# Reading a nanobody interface with a DUF4265 protein, mutant by mutant

The target is a DUF4265 domain-containing protein from Myxococcota, and the sequence here may be a single domain of it.

Target sequence: MGSPGKRGLAAVATTVSFDKFWTWLAGHANCILRAGTPEVVLIDHEDFHWTLITEDERTLVVQLARAKDLVGELLVFPAEIAYVQVEPGDAEGEWLFECVVESEKAREVAYHFVMAHEYEDVEHRREEKWTH

The site has a hydrophobic center, where the target's strand residues Val86, Pro88, Trp95 and Phe97 meet a helix carrying Trp24 and the charged Lys20. Target loops surround it, including Arg7 to Val12, the acidic turn at Glu92 and Gly93, and Ala116 to Tyr119.

The binder is a nanobody (VHH), numbered sequentially and not by an antibody scheme.

Starting sequence: QLQLVESGGGLVQPGGSLRLSCAASGFSLFNYSTAWVRQPHGKGLEYIAWISAPFGDIYYSDSVKGRFTISRDNAKNTLYLQMNSLKPEDTAMYYCAKSVYGNPDDIDYKGQGTQVTVSS

Predicted structure:
């Protein structure tokens, strides 16, 4: 009779669907430290905030802004994403999410997100925004 | 250095309630999958409730589903188990445990445990 806990623990795998990732990210957008493509990275800063937008059925948008001023946008095209790989980040409390596109011969990361949870509590950059 | 300390156990009548706490020090609980496991006297360990990282998914064994609630408090770095509708078969030593970062199947630490006894 193994443990139901083992089956539940195994359900927290190193990969998840993009839909699960995006739904979770929408509730944690201001925990993003950086996000981007292999060519371009948007990096958080104390006066910035992140907003997730569904533009249409083909296009999702990750916006980084300072007040009303747009700093940058990442356009995400979910139909091409096969899965999201989840890995621990470089520091304790960081998580790396890689949105992977696969072909028969290649695995390529189209988008990445680095997220933090605990480090926001020790940094004063968002002291007016207790979002967790 | 790294510690998990369980508390809140005791003797309770069938149908009663208890709230277990697990205080963590030396690390942040929110960076890990965390669990409550129990061991009835002379028997093996049973994983009964857990919160997976990073998404915070919560899972329960069939033996406790609907009666027990796992939760965490970031400010206190503490894991909780609210146990309601207790039964004699819930009698066990209760431990909290954490996984290795990013790998919920690997147990990294568990504490000394807290005894729960459900008896008339």

At the outset, nanobody residues Ala53, Pro54 and Phe55 in CDR2, the second binding loop, cover the hydrophobic center, while CDR1 and CDR3 meet its edges. Every structure and binding effect here is computed by a predictive model, with nothing measured. Below, residues belong to the nanobody unless marked as the target's.

## 1. What does Tyr59His + Tyr101Arg do to the starting design?

Result: Predicted affinity is about unchanged, so the start remains the running best.

In CDR3, Arg101 keeps the tyrosine's contacts with target Pro88, Trp95 and the Glu94 backbone, and adds target Glu92 and a hydrogen bond to the Ala91 backbone. Just past CDR2, His59 gives up faint contact with target Gly8 and Val12. The pose shifts, with no net benefit.

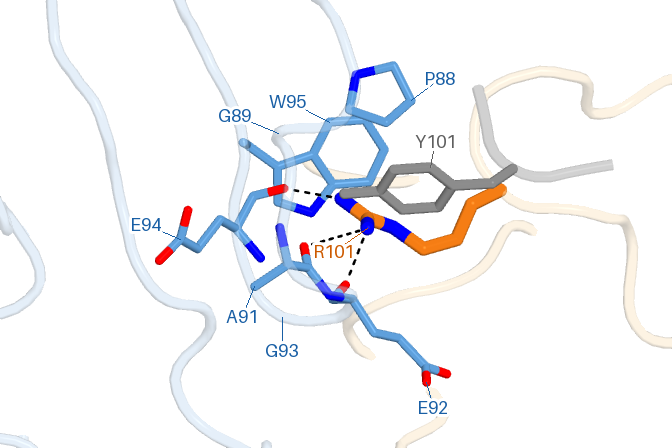
Tyr101Arg beside target Pro88, Glu92 and Trp95, with the old side chain gray, the new one orange and the target's residues blue. Only one of the repeated predictions is pictured each time, with dashes for its possible hydrogen bonds; a bond that most other predictions lack is treated as absent in the text.

## 2. How does CDR2 respond to Ala53Met + Pro54Trp?

Result: The modelled interaction gets weaker, and the pair is dropped.

Ala53 rests on target Trp95, and Pro54 nestles among target Val86, Trp95 and Phe97. The mutant cannot be placed reliably. Both replacements are hydrophobic but much larger, so they may overfill a close fit.

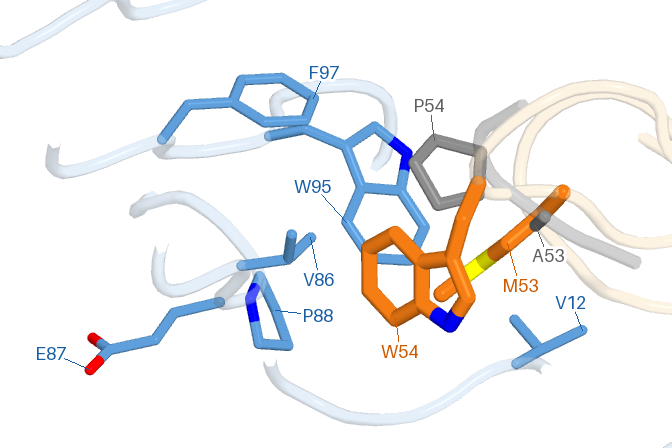
Ala53Met + Pro54Trp overlaid on the earlier pose, near target Val86, Trp95 and Phe97.

## 3. What happens with Asn31Arg?

Result: This mutant ranks lower than the start, and Asn31 stays.

In CDR1, Asn31 lies against target Gly93. Arginine might seem suited to the nearby target glutamates, yet no dependable pose emerges. A long side chain may not fit so close to the target's backbone.

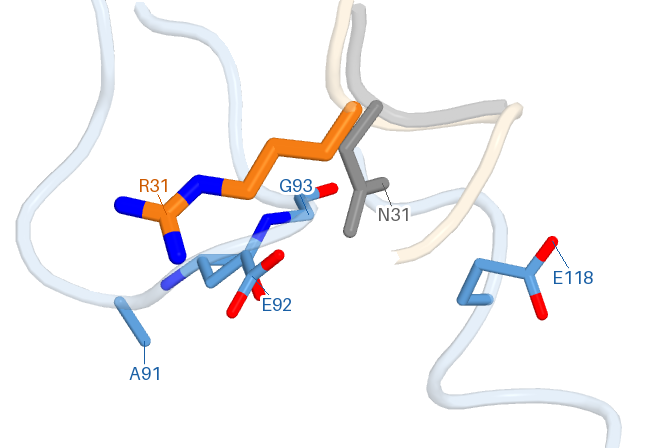
Asn31Arg overlaid on the earlier pose, near target Glu92, Gly93 and Glu118.

## 4. Where does Phe55Leu + Pro104Leu rank?

Result: Predicted affinity falls, leaving the start as the running best.

Phe55 reaches across target Val16, Lys20, Phe21, Trp24, Val86 and Phe97, while Pro104 in CDR3 touches target Val12. The mutant's placement is uncertain. Leucine lacks both phenylalanine's broad face and proline's rigidity, and either loss could matter.

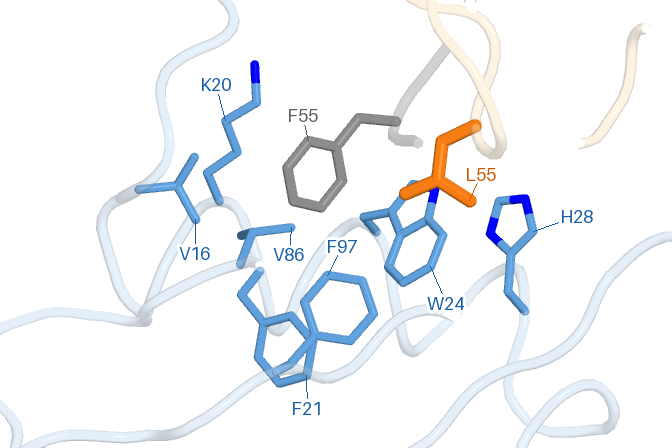
Phe55Leu overlaid on the earlier pose, among target Val16, Trp24, Val86 and Phe97.

## 5. How does Val100Arg + Tyr101Ser fare?

Result: The modelled interaction gets stronger, making this the new running best.

Neither valine nor arginine at CDR3 position 100 holds a steady contact. Ser101 only grazes target Trp95, giving up the tyrosine's packing and hydrogen bond. However, the pose shifts, and Asn31 gains a backbone hydrogen bond to target Trp95. The benefit may come from this reseating, though neither mutation can be credited alone.

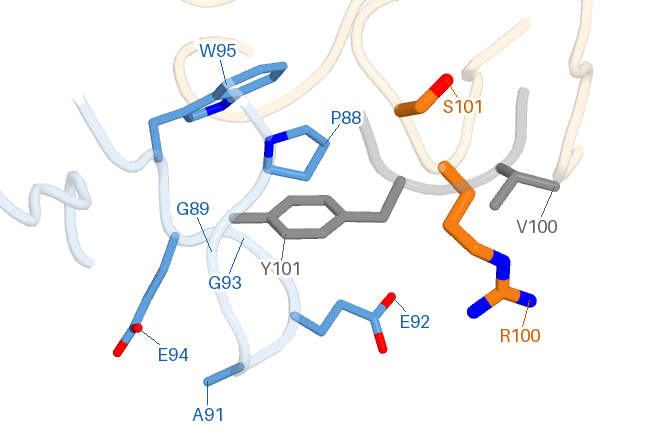
Val100Arg + Tyr101Ser beside the target stretch from Pro88 to Trp95.

## 6. What follows from Ser28Gln + Asp57Met?

Result: Predicted affinity falls sharply relative to mutant 5.

Ser28 in CDR1 only brushes target His117 and Tyr119, whereas Asp57 in CDR2 forms a salt bridge with target Lys20. The mutant has no trustworthy pose. Methionine cannot pair with lysine's charge, which is a plausible cause, though Gln28 may contribute.

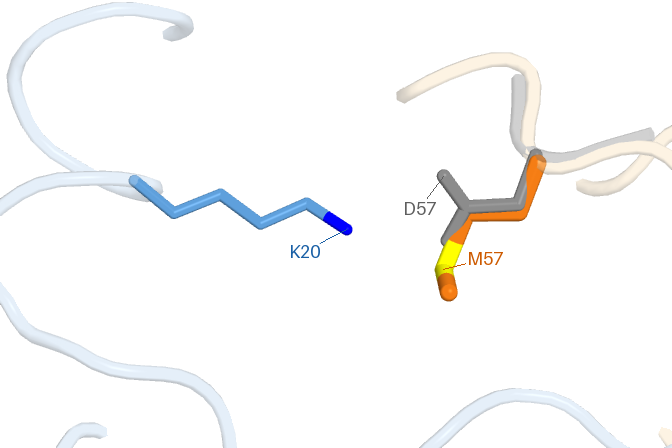
Asp57Met overlaid on the earlier pose, next to target Lys20.

## 7. What does Asp57Gly do by itself?

Result: The mutant is expected to be a much weaker binder, so Asp57 stays.

Glycine removes the carboxylate that pairs with target Lys20, and the nanobody no longer docks convincingly. This single mutation shows that position 57 matters to the prediction, perhaps through charge, loop shape or both.

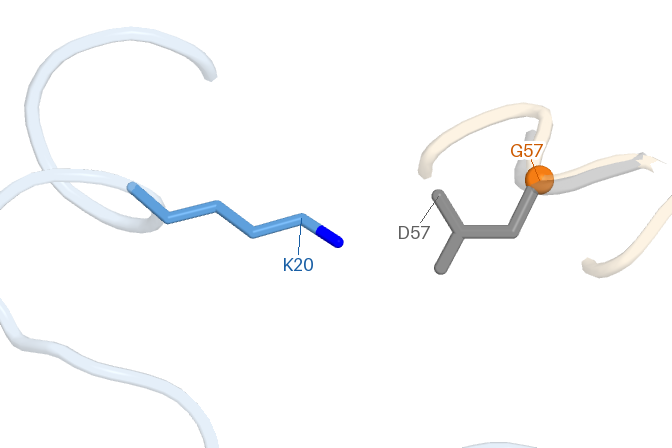
Asp57Gly superimposed on the earlier pose, with target Lys20.

## 8. How does CDR1 take Ser28Leu + Phe30Asn?

Result: The pair ranks far lower than mutant 5 and is discarded.

In the running best, Phe30 lies against target Trp24, His28 and His117, while Ser28 makes only glancing contact. No reliable pose is found for the mutant. Replacing a ring that sits among other rings with a small polar amide seems the likelier cost.

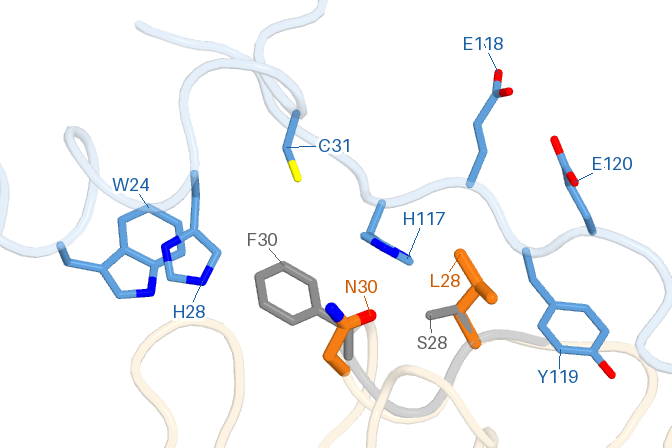
Ser28Leu + Phe30Asn overlaid on the earlier pose, near target Trp24, His28, His117 and Tyr119.

## 9. What is the effect of Ser28Thr + Ala53Val?

Result: The modelled interaction gets weaker, and mutant 5 remains the running best.

Val53 still meets target Trp95, while Thr28 skims target Glu92 instead of His117 and Tyr119. In the shifted pose, Phe30 trades target His117 for Tyr119. Asn31 gains a hydrogen bond to target Glu92 but loses those to target Trp95 and His117. Even modest added bulk appears able to pull CDR1 out of position.

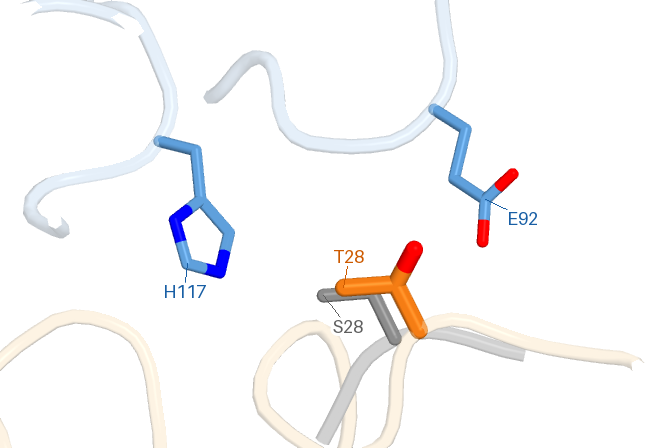
Ser28Thr near target Glu92 and His117, with the old binder overlaid on the new pose.

## 10. What about Ala53Val + Asp105Phe?

Result: Predicted affinity falls steeply, and neither mutation is kept.

Ala53 sits on target Trp95, and Asp105 in CDR3 lightly touches target Lys6. The mutant cannot be positioned with confidence. Val53 also appears in the milder setback of mutant 9, so swapping an acid for a bulky ring near a lysine may add to the cost.

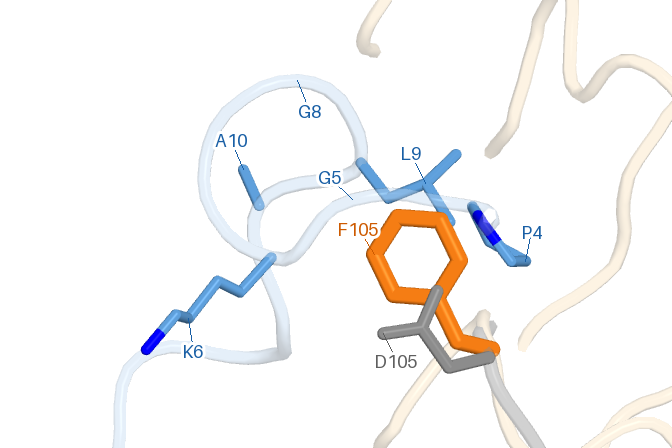
Asp105Phe overlaid on the earlier pose, near target Lys6, Gly8 and Leu9.

## 11. Where does Ser28Thr + Phe30Ser land?

Result: It ranks far lower than the running best.

Serine cannot reproduce Phe30's packing against target Trp24, His28 and His117, and no convincing pose remains. This echoes mutant 8 and suggests that small polar residues suit position 30 poorly, although both mutants also alter the lightly engaged Ser28.

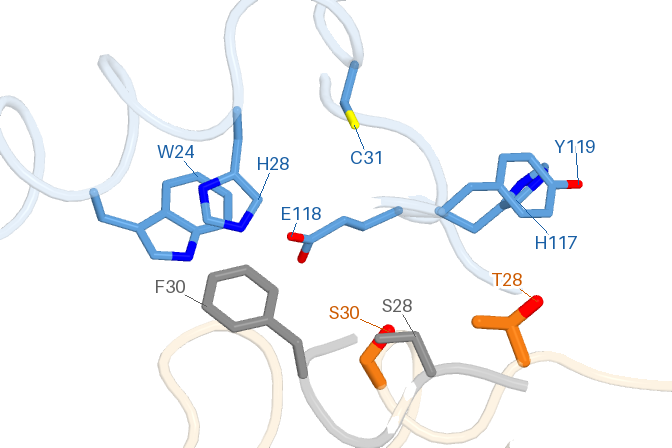
Ser28Thr + Phe30Ser with target Trp24, His28, His117 and Tyr119.

## 12. What comes of Phe30Pro + Ala53Tyr?

Result: This design is expected to be a weaker binder than mutant 5 and is set aside.

The nanobody adopts a different pose. Pro30 contacts target Tyr119 in place of Trp24, His28 and His117, and Tyr53 lies on target Trp95 as alanine did. Removing one ring and adding another probably forces a less favorable arrangement.

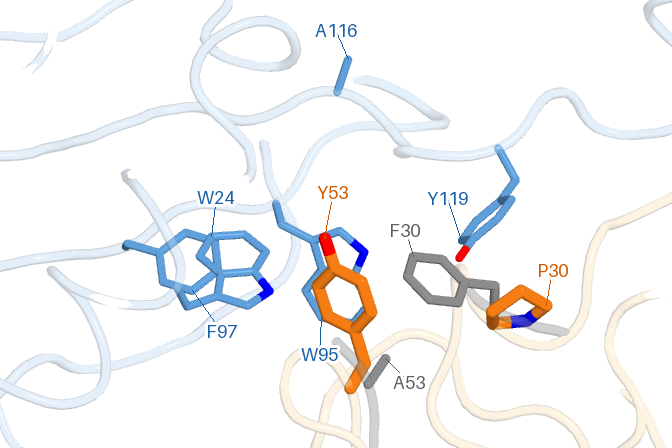
Phe30Pro + Ala53Tyr near target Trp24, Trp95 and Tyr119, with the old binder overlaid on the new pose.

## 13. How does Leu29Ile + Ser33His compare?

Result: Predicted affinity rises, and both CDR1 mutations join the running best.

Position 29 has no lasting target contact before or after. His33 packs against target Val12, which serine scarcely reached. As the pose adjusts, Arg100 gains a salt bridge with target Glu92, and Asn77 leaves target Tyr119. Better filling beside the target's valine is a reasonable explanation, though Ile29 could help by shaping the loop.

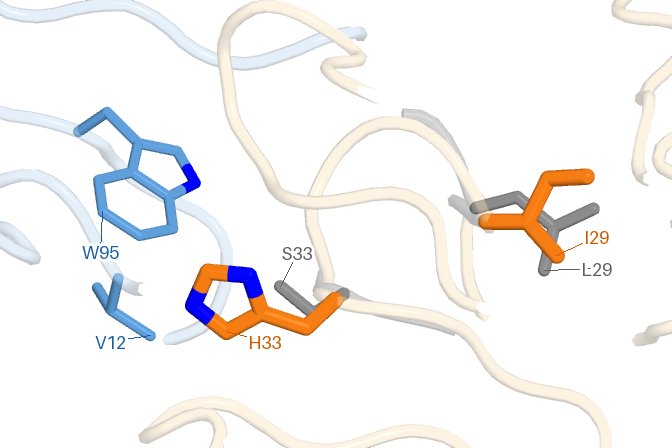
Leu29Ile + Ser33His with target Val12 and Trp95.

## 14. What does Trp50Gln change?

Result: The mutant ranks higher than mutant 13 and becomes the running best.

At the base of CDR2, Trp50 leans on target Leu9, whereas Gln50 only brushes target Gly8 and Ala10. The pose shifts, and Tyr47 gains contact with target Gly8. Tyr32 settles against target Gly93 and hydrogen bonds to its backbone, while Arg100 loses its salt bridge. Removing the bulky indole may let other residues approach the target's loops more closely.

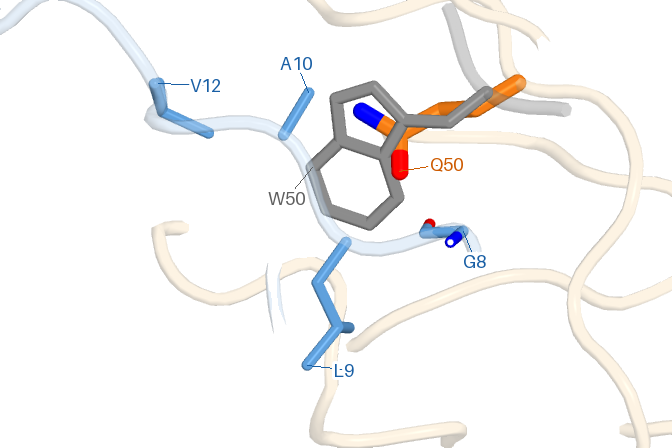
Trp50Gln beside target Gly8, Leu9, Ala10 and Val12.

## 15. How does Tyr59Val + Ser101Ile perform?

Result: The modelled interaction gets weaker, so mutant 14 is retained.

Tyr59 rests on target Ala10, but Val59 meets target Leu9 instead. Ile101 makes less contact with target Pro88 than serine did. In the shifted pose, Ser52 picks up target Val12 and Tyr47 loses target Gly8. These branched side chains may be the wrong shape for the site's edges.

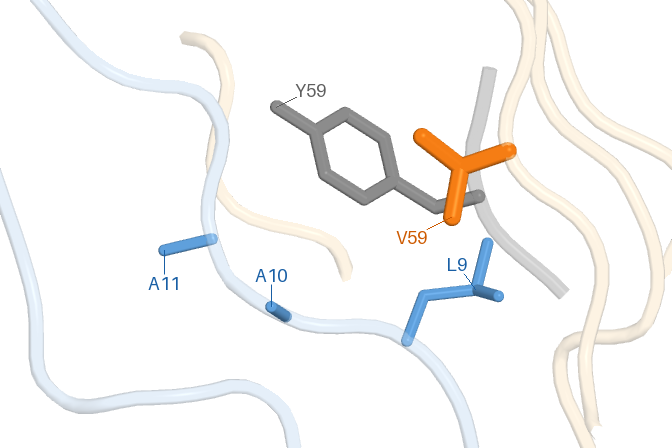
Tyr59Val beside target Leu9, Ala10 and Ala11.

## 16. What happens with His33Tyr?

Result: Predicted affinity falls by a wide margin, and His33 stays.

Tyr33 gives up histidine's packing against target Val12 and only grazes target Trp95. The pose moves, breaking the hydrogen bonds from Gly26 to target Tyr119 and from Tyr32 to target Gly93, and parting Asn31 from target Ala116. Position 33 seems sensitive to size, with serine a little short and tyrosine too long.

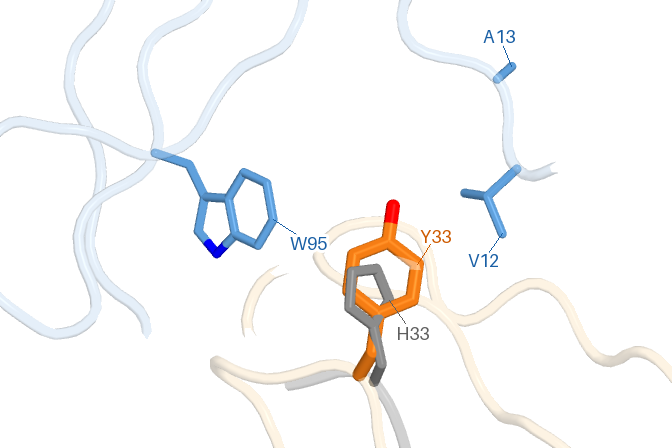
His33Tyr with target Val12, Ala13 and Trp95.

## 17. What is the effect of Asp57Asn + Asp108Thr?

Result: The mutant is expected to be a much weaker binder than the running best.

Asp108 in CDR3 sits near the like-charged target Glu92, so neutralizing it might look helpful, and Asp57 now only just reaches target Lys20. Yet the mutant has no reliable pose, and these contacts do not explain so large a loss. The other substitutions at position 57 make Asn57 the main suspect, without clearing Thr108.

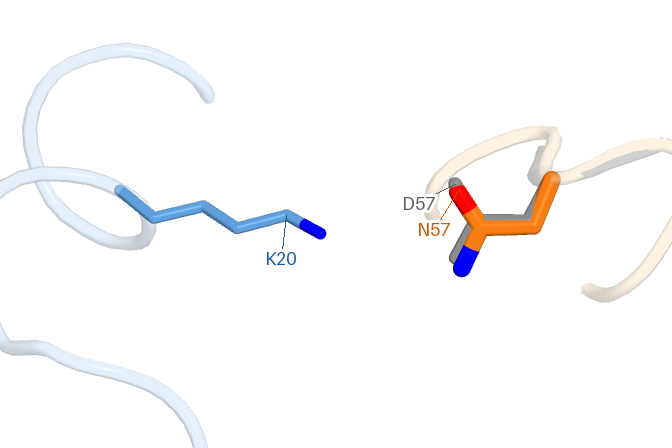
Asp57Asn overlaid on the earlier pose, beside target Lys20.

## The overall best design

Mutant 14 ranks highest, carrying Leu29Ile + Ser33His + Trp50Gln + Val100Arg + Tyr101Ser. It is expected to be a much stronger binder than the start, and its interface is predicted with moderate confidence.

Final sequence: QLQLVESGGGLVQPGGSLRLSCAASGFSIFNYHTAWVRQPHGKGLEYIAQISAPFGDIYYSDSVKGRFTISRDNAKNTLYLQMNSLKPEDTAMYYCAKSRSGNPDDIDYKGQGTQVTVSS

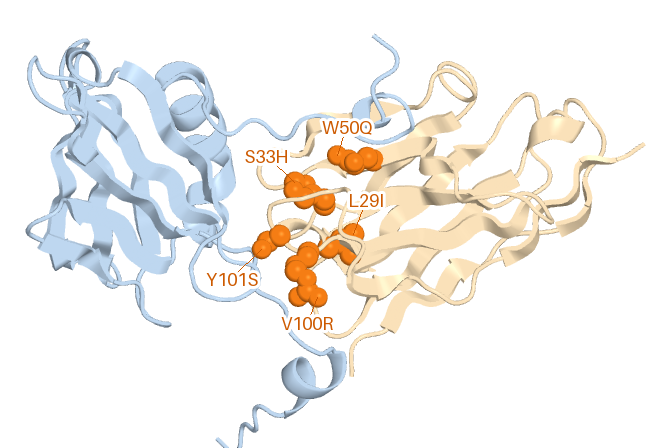
The final complex, with the target pale blue, the nanobody pale orange and side chains that differ from the start as orange spheres.

## What this target wants from a binder

At the center, the predictions favor a compact hydrophobic CDR2 tip: small Ala53 on target Trp95, with rigid Pro54 and aromatic Phe55 against target Trp24, Val86 and Phe97. They also favor aspartate at 57, near target Lys20. Every mutant lacking it ranks far lower, even though its final contact is slight.

In CDR1, the preferred pattern is an aromatic Phe30 against target His117, a short Asn31 hydrogen bonding to target Trp95 and His117, and a medium-sized His33 on target Val12. Tyr32 and Tyr47, neither of them varied, hold the target loops around Gly93 and Gly8 respectively. Glutamine is favored over tryptophan at 50, and a small serine at 101 does well when paired with Arg100.

The predictions argue against arginine at 31, tyrosine at 33 and losing the acid at 57. With less certainty, because the mutations come in pairs, they also discourage bulk at 53, 54 and 105 and removing the rings at 30, 55 and 59. Overall, they favor side chains that let the whole nanobody sit well, even when those side chains touch less of the target themselves.